Scientist: How does a small helical protein grip a surface where greasy side chains lie among charged groups and exposed backbone? Covering hydrocarbon pays, but stripping water from a polar group has a cost. The target is transcription elongation factor GreA from a Candidatus Colwellbacteria bacterium.

Its sequence is: MAKEVKEYLTIEKKKELELELNNLKTVRRKEIADAIEWSKSLGDLAENAEYSQAREDQARCEARIGELETILQNAIITNSNESRNGVSVGSVVVVNNMESEEINTFTIVGSEEVDLDSGKISNESPLGSALLGKNEGDTVTFMAPKGQVNYKIKKIN

The starting minibinder is: SDELDEIMEGLVEAETPEERKEYYKKLRKNPAYKKFYDYLKKNRPKIFSKVYDAMGDDPAGFLWVLFDVFGLSKKQRLKYLKEYKKFLKKINQ

Predicted complex (target, then binder):
């Protein structure tokens, strides 16, 4: 049996997914339904490429709807203002590379919230999972193309 | 080049880090990739600054850190394939 999966979202990301779901259910479904009806009017369905494409689009649309409904039903909203203990989903983690002394900031988020331009990494990624549960001052070690990388946690917000 | 196209598509389509390892080896040997890496470095400086510490000396390490240390989903990796295709259009003009 599949285990229940929890999905962590910010309120902003939840709203984004809700808008996508609504668009799929109202606009996109209608567009695909119209495309299917148009392709039926062209004749033999068994050899109709437009019909086949419209059916594929329908399948993708319905699959995304189901995925979004599952995500939103299982969502845990993470708007924590401050970490009281260790790194958790929603935490903003400032790290220092112990060899280069470079400072980087990462935000731990659920898979649908990942945005590398803003430093948001998945709690399921190698780096994100290594940070979970750690405290300020702890060292996190992971393997990367450079070899072993050691980050020291400077601050958890 | 057709070979780089195949490597980039393979990195996106591969489902596991193990499957991607061979593509990183091929990427490392592909001289055209360096031009795309330089393009990303110039046009995506925020991402470059987060990757630089972990990637090592080889430009192939850039995508390795993104795809397998930061753990991008297939949907997110596809964005880099699209960026690669935009890059190709620019150098062919």
């Amino acid at each position: 049996m599949a285990k229940e999966v929890k999905e962590y979202l910010t309120i902003e990301k939840k709203k984004e997914l809700e808008l996508e779901l609504n668009n799929l259910k109202t606009v996109r479904r209608k567009e695909i339904a119209d495309a299917i009806e148009w392709s039926k009017s062209l004749g033999d369905l068994a050899e109709n490429a437009e019909y086949s494409q419209a059916r594929e689009d329908q399948a993708r649309c319905e699959a995304r709807i189901g995925e979004l409904e599952t995500i939103l039903q299982n969502a845990i909203i993470t708007n924590s203002n401050e970490s009281r203990n260790g790194v958790s989903v929603g935490s903003v983690v400032v790290v220092n590379n112990m060899e280069s002394e470079e400072i980087n900031t990462f935000t731990i988020v659920g898979s649908e919230e990942v945005d590398l331009d803003s430093g948001k990494i998945s709690n399921e990624s190698p780096l994100g999972s290594a940070l979970l549960g750690k405290n300020e001052g702890d060292t996190v070690t992971f393997m990367a193309p450079k070899g072993q990388v050691n980050y020291k946690i400077k601050k958890i917000n | 080049s057709d070979e780089l196209d195949e490597i980039m598509e393979g990195l996106v389509e591969a489902e596991t880090p193990e499957e991607r390892k061979e593509y990183y080896k091929k990427l490392r040997k592909n001289p055209a990739y360096k031009k795309f890496y330089d393009y990303l470095k110039k046009n995506r400086p925020k991402i470059f600054s987060k990757v630089y510490d972990a990637m090592g000396d080889d430009p192939a390490g850039f995508l390795w850190v993104l795809f397998d240390v930061f753990g991008l989903s297939k949907k997110q990796r596809l964005k880099y394939l699209k960026e690669y295709k935009k890059f190709l259009k620019k150098i062919n003009q």

Colleague: Every structure and binding outcome here comes from computation, with nothing measured in an assay. The binder's fourth, fifth and sixth helices meet a patch made of target strands, loops and a bit of helix. We compare each variant with the baseline, the best design so far.

Scientist: Would you expect Gly71→Met to help this binder engage the target?

Colleague: No, it should hinder engagement severely. The binder's Gly71 sits in the loop after helix 5, just grazing target Ser125 and Pro126. With methionine, no reliable bound arrangement emerges. Perhaps there is no room for a side chain, or the turn needs glycine's backbone freedom.

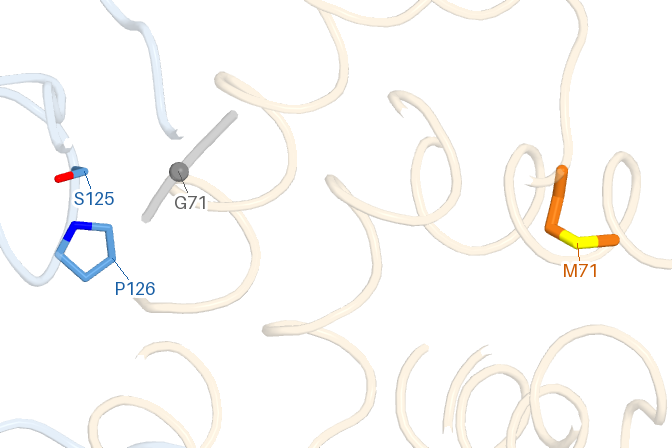
Gly71→Met near target Ser125 and Pro126, with the variant laid onto the earlier design's pose, the old residue gray, the new orange and the target's residues blue. Here and below, any dashes link polar atoms that lie close in one sampled model; a bond that most other predictions lack is treated as absent in the text.

Scientist: Does Val69→Tyr make the binder stickier?

Colleague: No, it is predicted to be far less sticky. Val69, on helix 5, rests against target Phe142 and Ala144 and forms a backbone hydrogen bond with target Leu127. The tyrosine variant cannot be placed with confidence, which suggests the ring is too large for this seat.

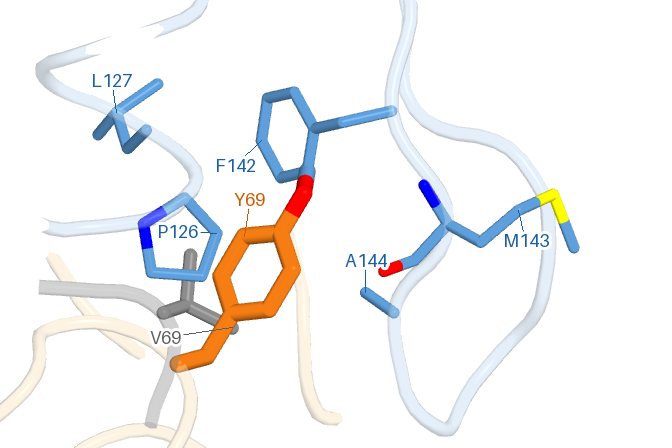
Val69→Tyr beside target Pro126, Leu127, Phe142, Met143 and Ala144.

Scientist: How does Lys50→Gln fare against the baseline?

Colleague: It fares worse in the prediction. Lys50, on helix 4, hydrogen-bonds to the backbone of target Thr105 and lies against target Gly119. Glutamine only brushes those residues and their neighbors, so it seems to give up lysine's hold and supply nothing firm in exchange.

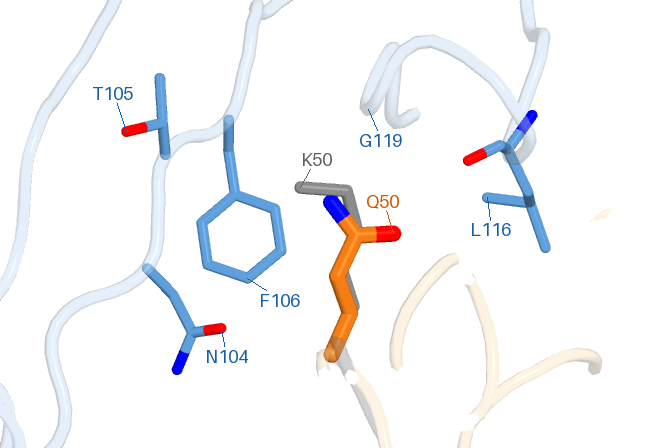
Lys50→Gln with target Asn104, Thr105, Phe106, Leu116 and Gly119.

Scientist: True or false: Lys50→Asn strengthens binding.

Colleague: False; predicted binding gets weaker. Asparagine finds a hydrogen bond to the backbone of target Leu116, and the binder's Asp53 gains one to target Asn97. But lysine's contacts are gone, and a short polar side chain probably covers too little surface to replace them.

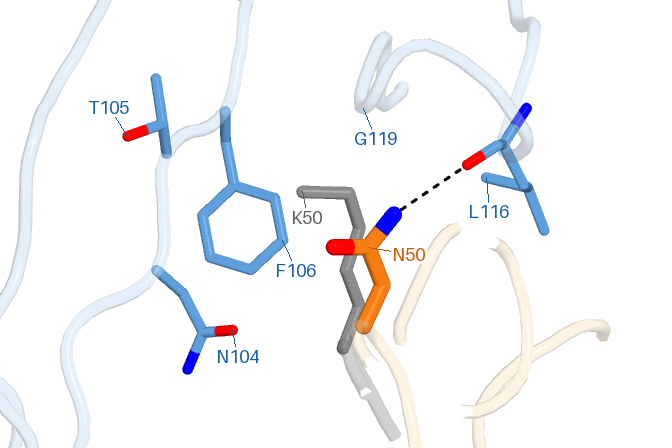
Lys50→Asn with target Asn104, Thr105, Phe106, Leu116 and Gly119.

Scientist: Would you expect Leu72→Ile to help?

Colleague: No, it should hinder engagement. Either residue, in the loop before helix 6, contacts target Leu116. The neighbors change, though. The binder's Phe70 gains a backbone hydrogen bond to target Ser125 but leaves target Ile121, and the binder's Gln76 leaves target Val114. Branching closer to the backbone may nudge the loop and loosen that packing.

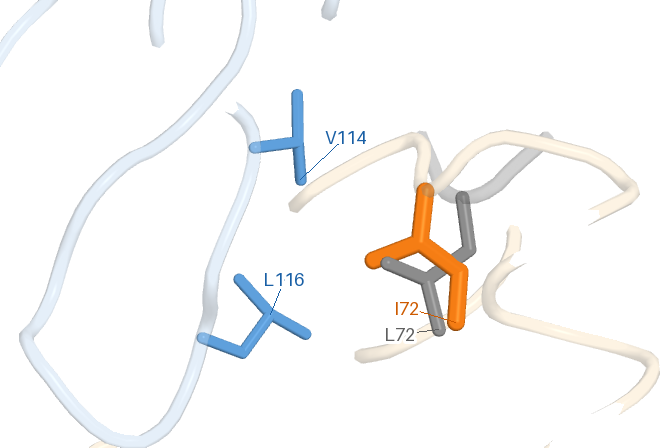
Leu72→Ile beside target Val114 and Leu116.

Scientist: Does Lys75→Glu make it stickier?

Colleague: No, it is modelled as about equally sticky. Neither side chain at this helix 6 position keeps a lasting contact with the target, which is presumably why reversing the charge matters so little. The baseline keeps lysine.

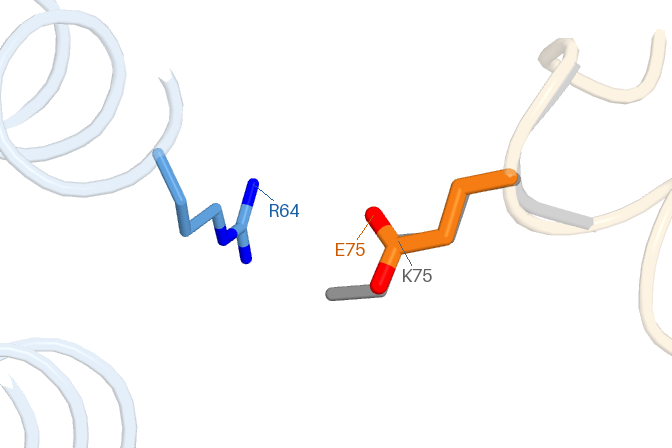
Lys75→Glu shown with target Arg64.

Scientist: How does Val65→Tyr compare?

Colleague: Far worse, as computed. Val65, on helix 5, sits against the ring of target Pro145, a natural pairing of compact hydrocarbon groups. Tyrosine leaves no trustworthy model of the complex, so crowding is a plausible cause, but only a guess.

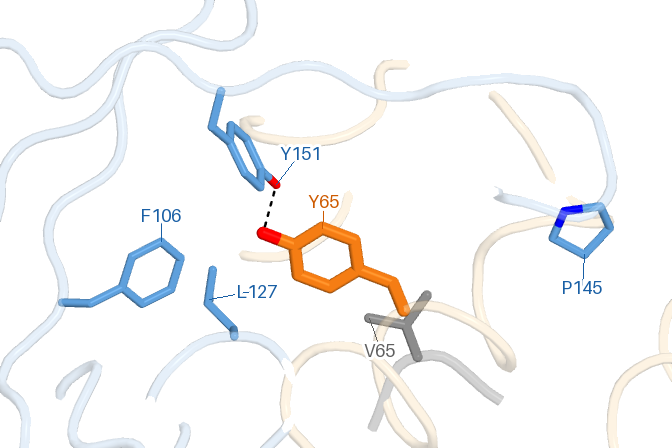
Val65→Tyr among target Phe106, Leu127, Pro145 and Tyr151.

Scientist: True or false: Ala54→Leu strengthens binding.

Colleague: True, predicted binding improves. Ala54, on helix 4, holds the target through a backbone hydrogen bond with its Lys146. Leucine keeps that bond and reaches target Phe142, Val149 and Tyr151, apparently covering hydrophobic surface that a methyl group leaves unused. The binder's Asp53 also gains a hydrogen bond to target Asn97. This variant becomes the baseline.

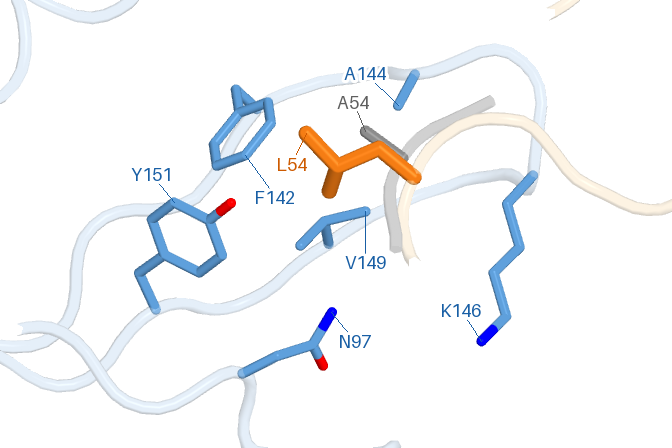
Ala54→Leu with target Asn97, Phe142, Ala144, Lys146, Val149 and Tyr151.

Scientist: Should Asp53→Glu help the binder engage?

Colleague: No, it is expected to hinder it. Next to the new leucine, Asp53 hydrogen-bonds to target Asn97 and Ser100 and lies against target Glu102. Glutamate keeps all that and adds hydrogen bonds to target Asn104 and Tyr151, so the contacts don't explain the loss. Immobilizing a longer, more flexible side chain may cost more than the bonds return.

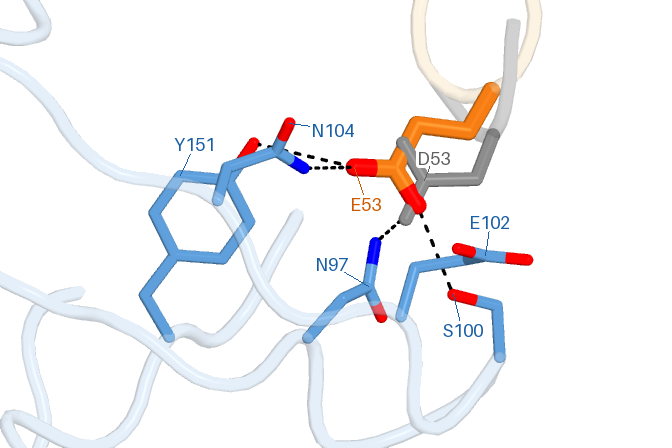
Asp53→Glu with target Asn97, Ser100, Glu102, Asn104 and Tyr151.

Scientist: Does Leu54→Tyr make it stickier?

Colleague: No, much less sticky in the prediction. Tyrosine retains leucine's contacts, adds target Ala144 and hydrogen-bonds to target Tyr151. Elsewhere, however, the binder's Arg44 loses its salt bridge to target Asp117, and the binder's Ile47 comes off that same residue. The binder's Asp53 loses its bond to target Asn97 and sits close to the like charge of target Glu102. I infer that fitting the ring displaces helix 4.

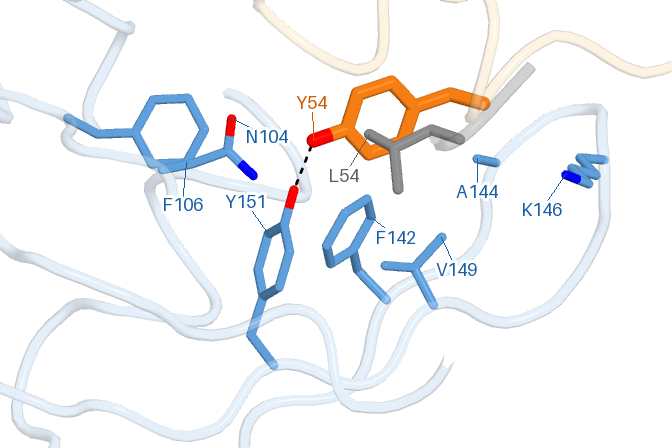
Leu54→Tyr with target Asn104, Phe106, Phe142, Ala144, Lys146, Val149 and Tyr151.

Scientist: How does Asp53→Val fare against the baseline?

Colleague: It is predicted to fare far worse. Valine's side chain cannot make aspartate's hydrogen bonds to target Asn97 and Ser100, and it only skims this polar edge. The binder's Leu54 also loses touch with target Tyr151. Taken with glutamate, this suggests the spot wants a hydrogen-bond acceptor with a short reach.

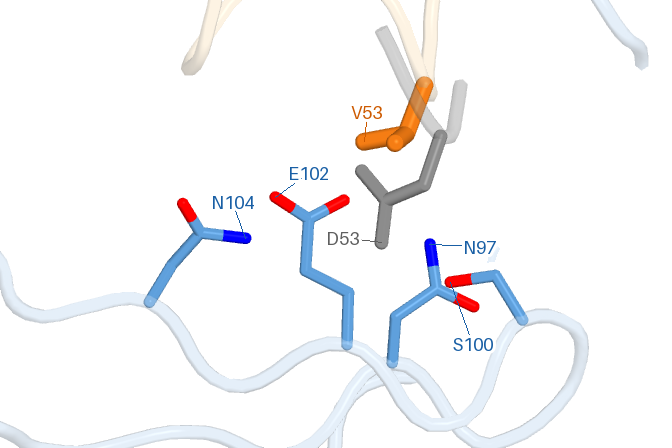
Asp53→Val with target Asn97, Ser100, Glu102 and Asn104.

Scientist: True or false: Lys50→Leu strengthens binding.

Colleague: True, modelled binding improves. Leucine gives up lysine's contacts with target Thr105 and Gly119 and settles against target Phe106. Hydrocarbon on an aromatic ring, with no charge to strip of water, seems a better bargain than anything lysine, glutamine or asparagine offers here. The baseline now carries Lys50→Leu/Ala54→Leu.

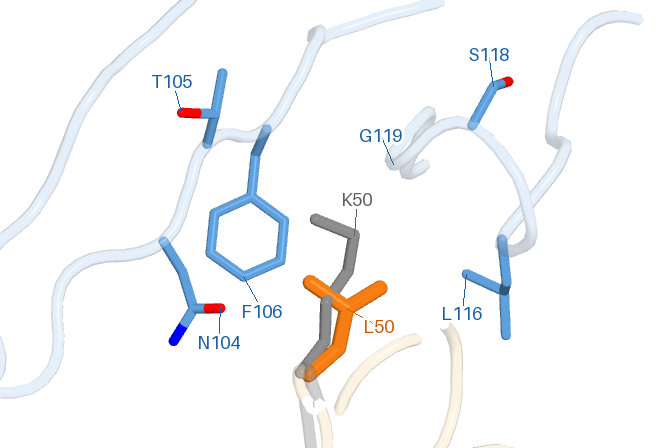
Lys50→Leu with target Asn104, Thr105, Phe106, Leu116, Ser118 and Gly119.

Scientist: On this baseline, would you expect Val69→Tyr to help?

Colleague: No, it should hinder engagement badly. This time there is a pose to inspect. Tyrosine lies against target Pro126, Ala144 and Pro145 and hydrogen-bonds to the backbone of target Met143, but valine's contact with target Phe142 and backbone bond with target Leu127 disappear. The binder's Leu54 leaves target Val149, and its Val65 leaves target Pro145. Its Asp53, Met55 and Gln76 find new contacts, apparently too little to compensate. The ring seems to force the interface to rearrange.

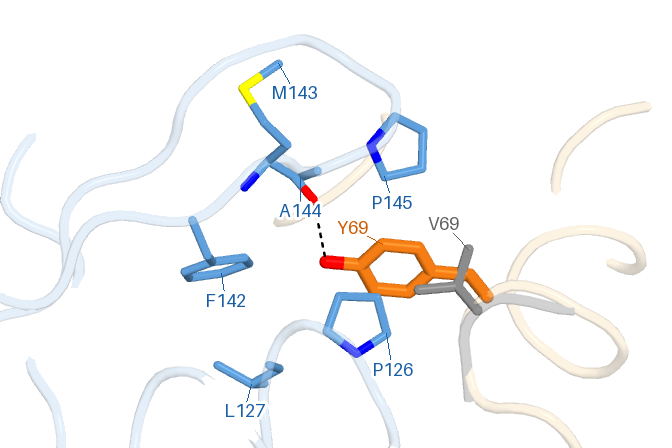
Val69→Tyr with target Pro126, Leu127, Phe142, Met143, Ala144 and Pro145, with the old binder laid onto the new pose.

Scientist: Does Leu54→Ser make the binder stickier?

Colleague: No, predicted stickiness falls. Serine preserves the backbone bond with target Lys146 but loses the packing against target Phe142 and Val149, and the binder's Asp53 loses its bond to target Asn97. Alanine and serine look too small for this patch, and tyrosine too large.

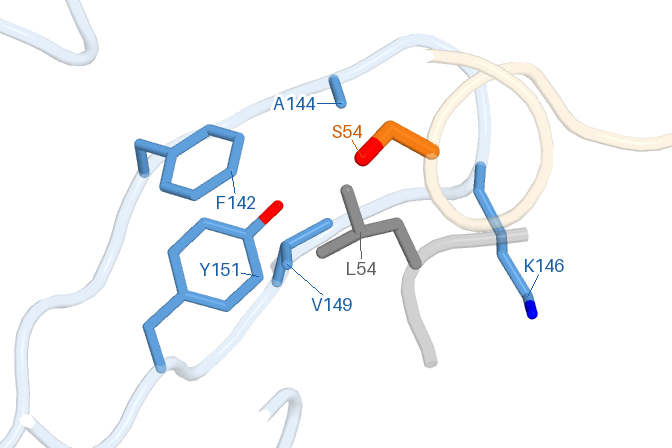
Leu54→Ser with target Phe142, Ala144, Lys146, Val149 and Tyr151.

Scientist: How does Met55→Val compare with the baseline?

Colleague: It fares worse, by prediction. Met55, on helix 4, only grazes target Pro145 and Lys146. Valine grazes just the lysine, and the binder's Val69 slips off target Ala144. Such light contacts explain little, though methionine may support its neighbors, and valine is less suited to a helix.

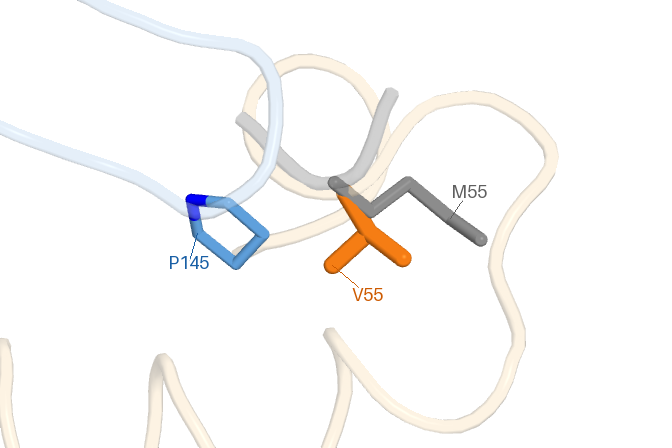
Met55→Val beside target Pro145.

Scientist: Which design comes out best overall?

Colleague: The one with Lys50→Leu/Ala54→Leu. It is predicted to bind better than the starting design, and its interface is modelled with confidence.

Its sequence is: SDELDEIMEGLVEAETPEERKEYYKKLRKNPAYKKFYDYLKKNRPKIFSLVYDLMGDDPAGFLWVLFDVFGLSKKQRLKYLKEYKKFLKKINQ

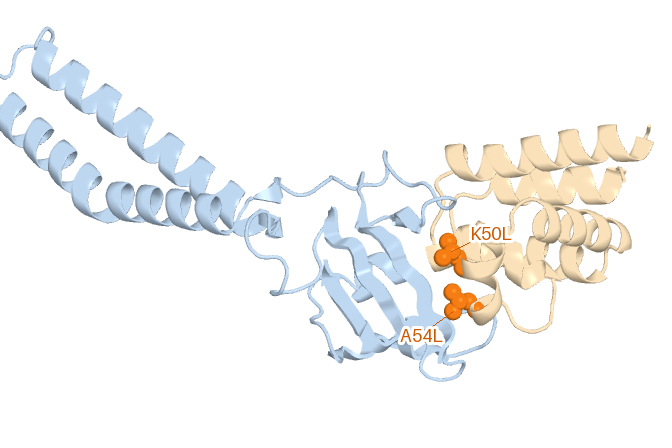
The whole final complex, with the target pale blue, the binder pale orange and the side chains that differ from the start as orange spheres.

Scientist: So what does this target want from a binder?

Colleague: The predictions favor a closely fitted hydrophobic center. That means leucine at binder position 50 against target Phe106, leucine at 54 against target Phe142 and Val149, and compact valines at 65 and 69 by target Pro145 and Ala144. Backbone hydrogen bonds tie positions 54 and 69 to target Lys146 and Leu127. Around them, the models favor keeping the binder's Gly71, Leu72 and Met55, and a short aspartate at 53 for target Asn97 and Ser100.

Other binder residues carry the modelled interface but have no variants to test them. Phe70 nestles among target Phe106, Leu116, Ile121 and Leu127, and Trp64 meets target Pro145. Arg44 and Ile47 hold target Asp117, while Gln76 reaches target Ser111 and Val114.

The predictions argue against tyrosine at 54, 65 or 69, methionine at 71, amides at 50, serine at 54, and valine or glutamate at 53. They favor matching each side chain's size and polarity to its spot, and give little reward for extra hydrogen bonds when the surrounding fit suffers.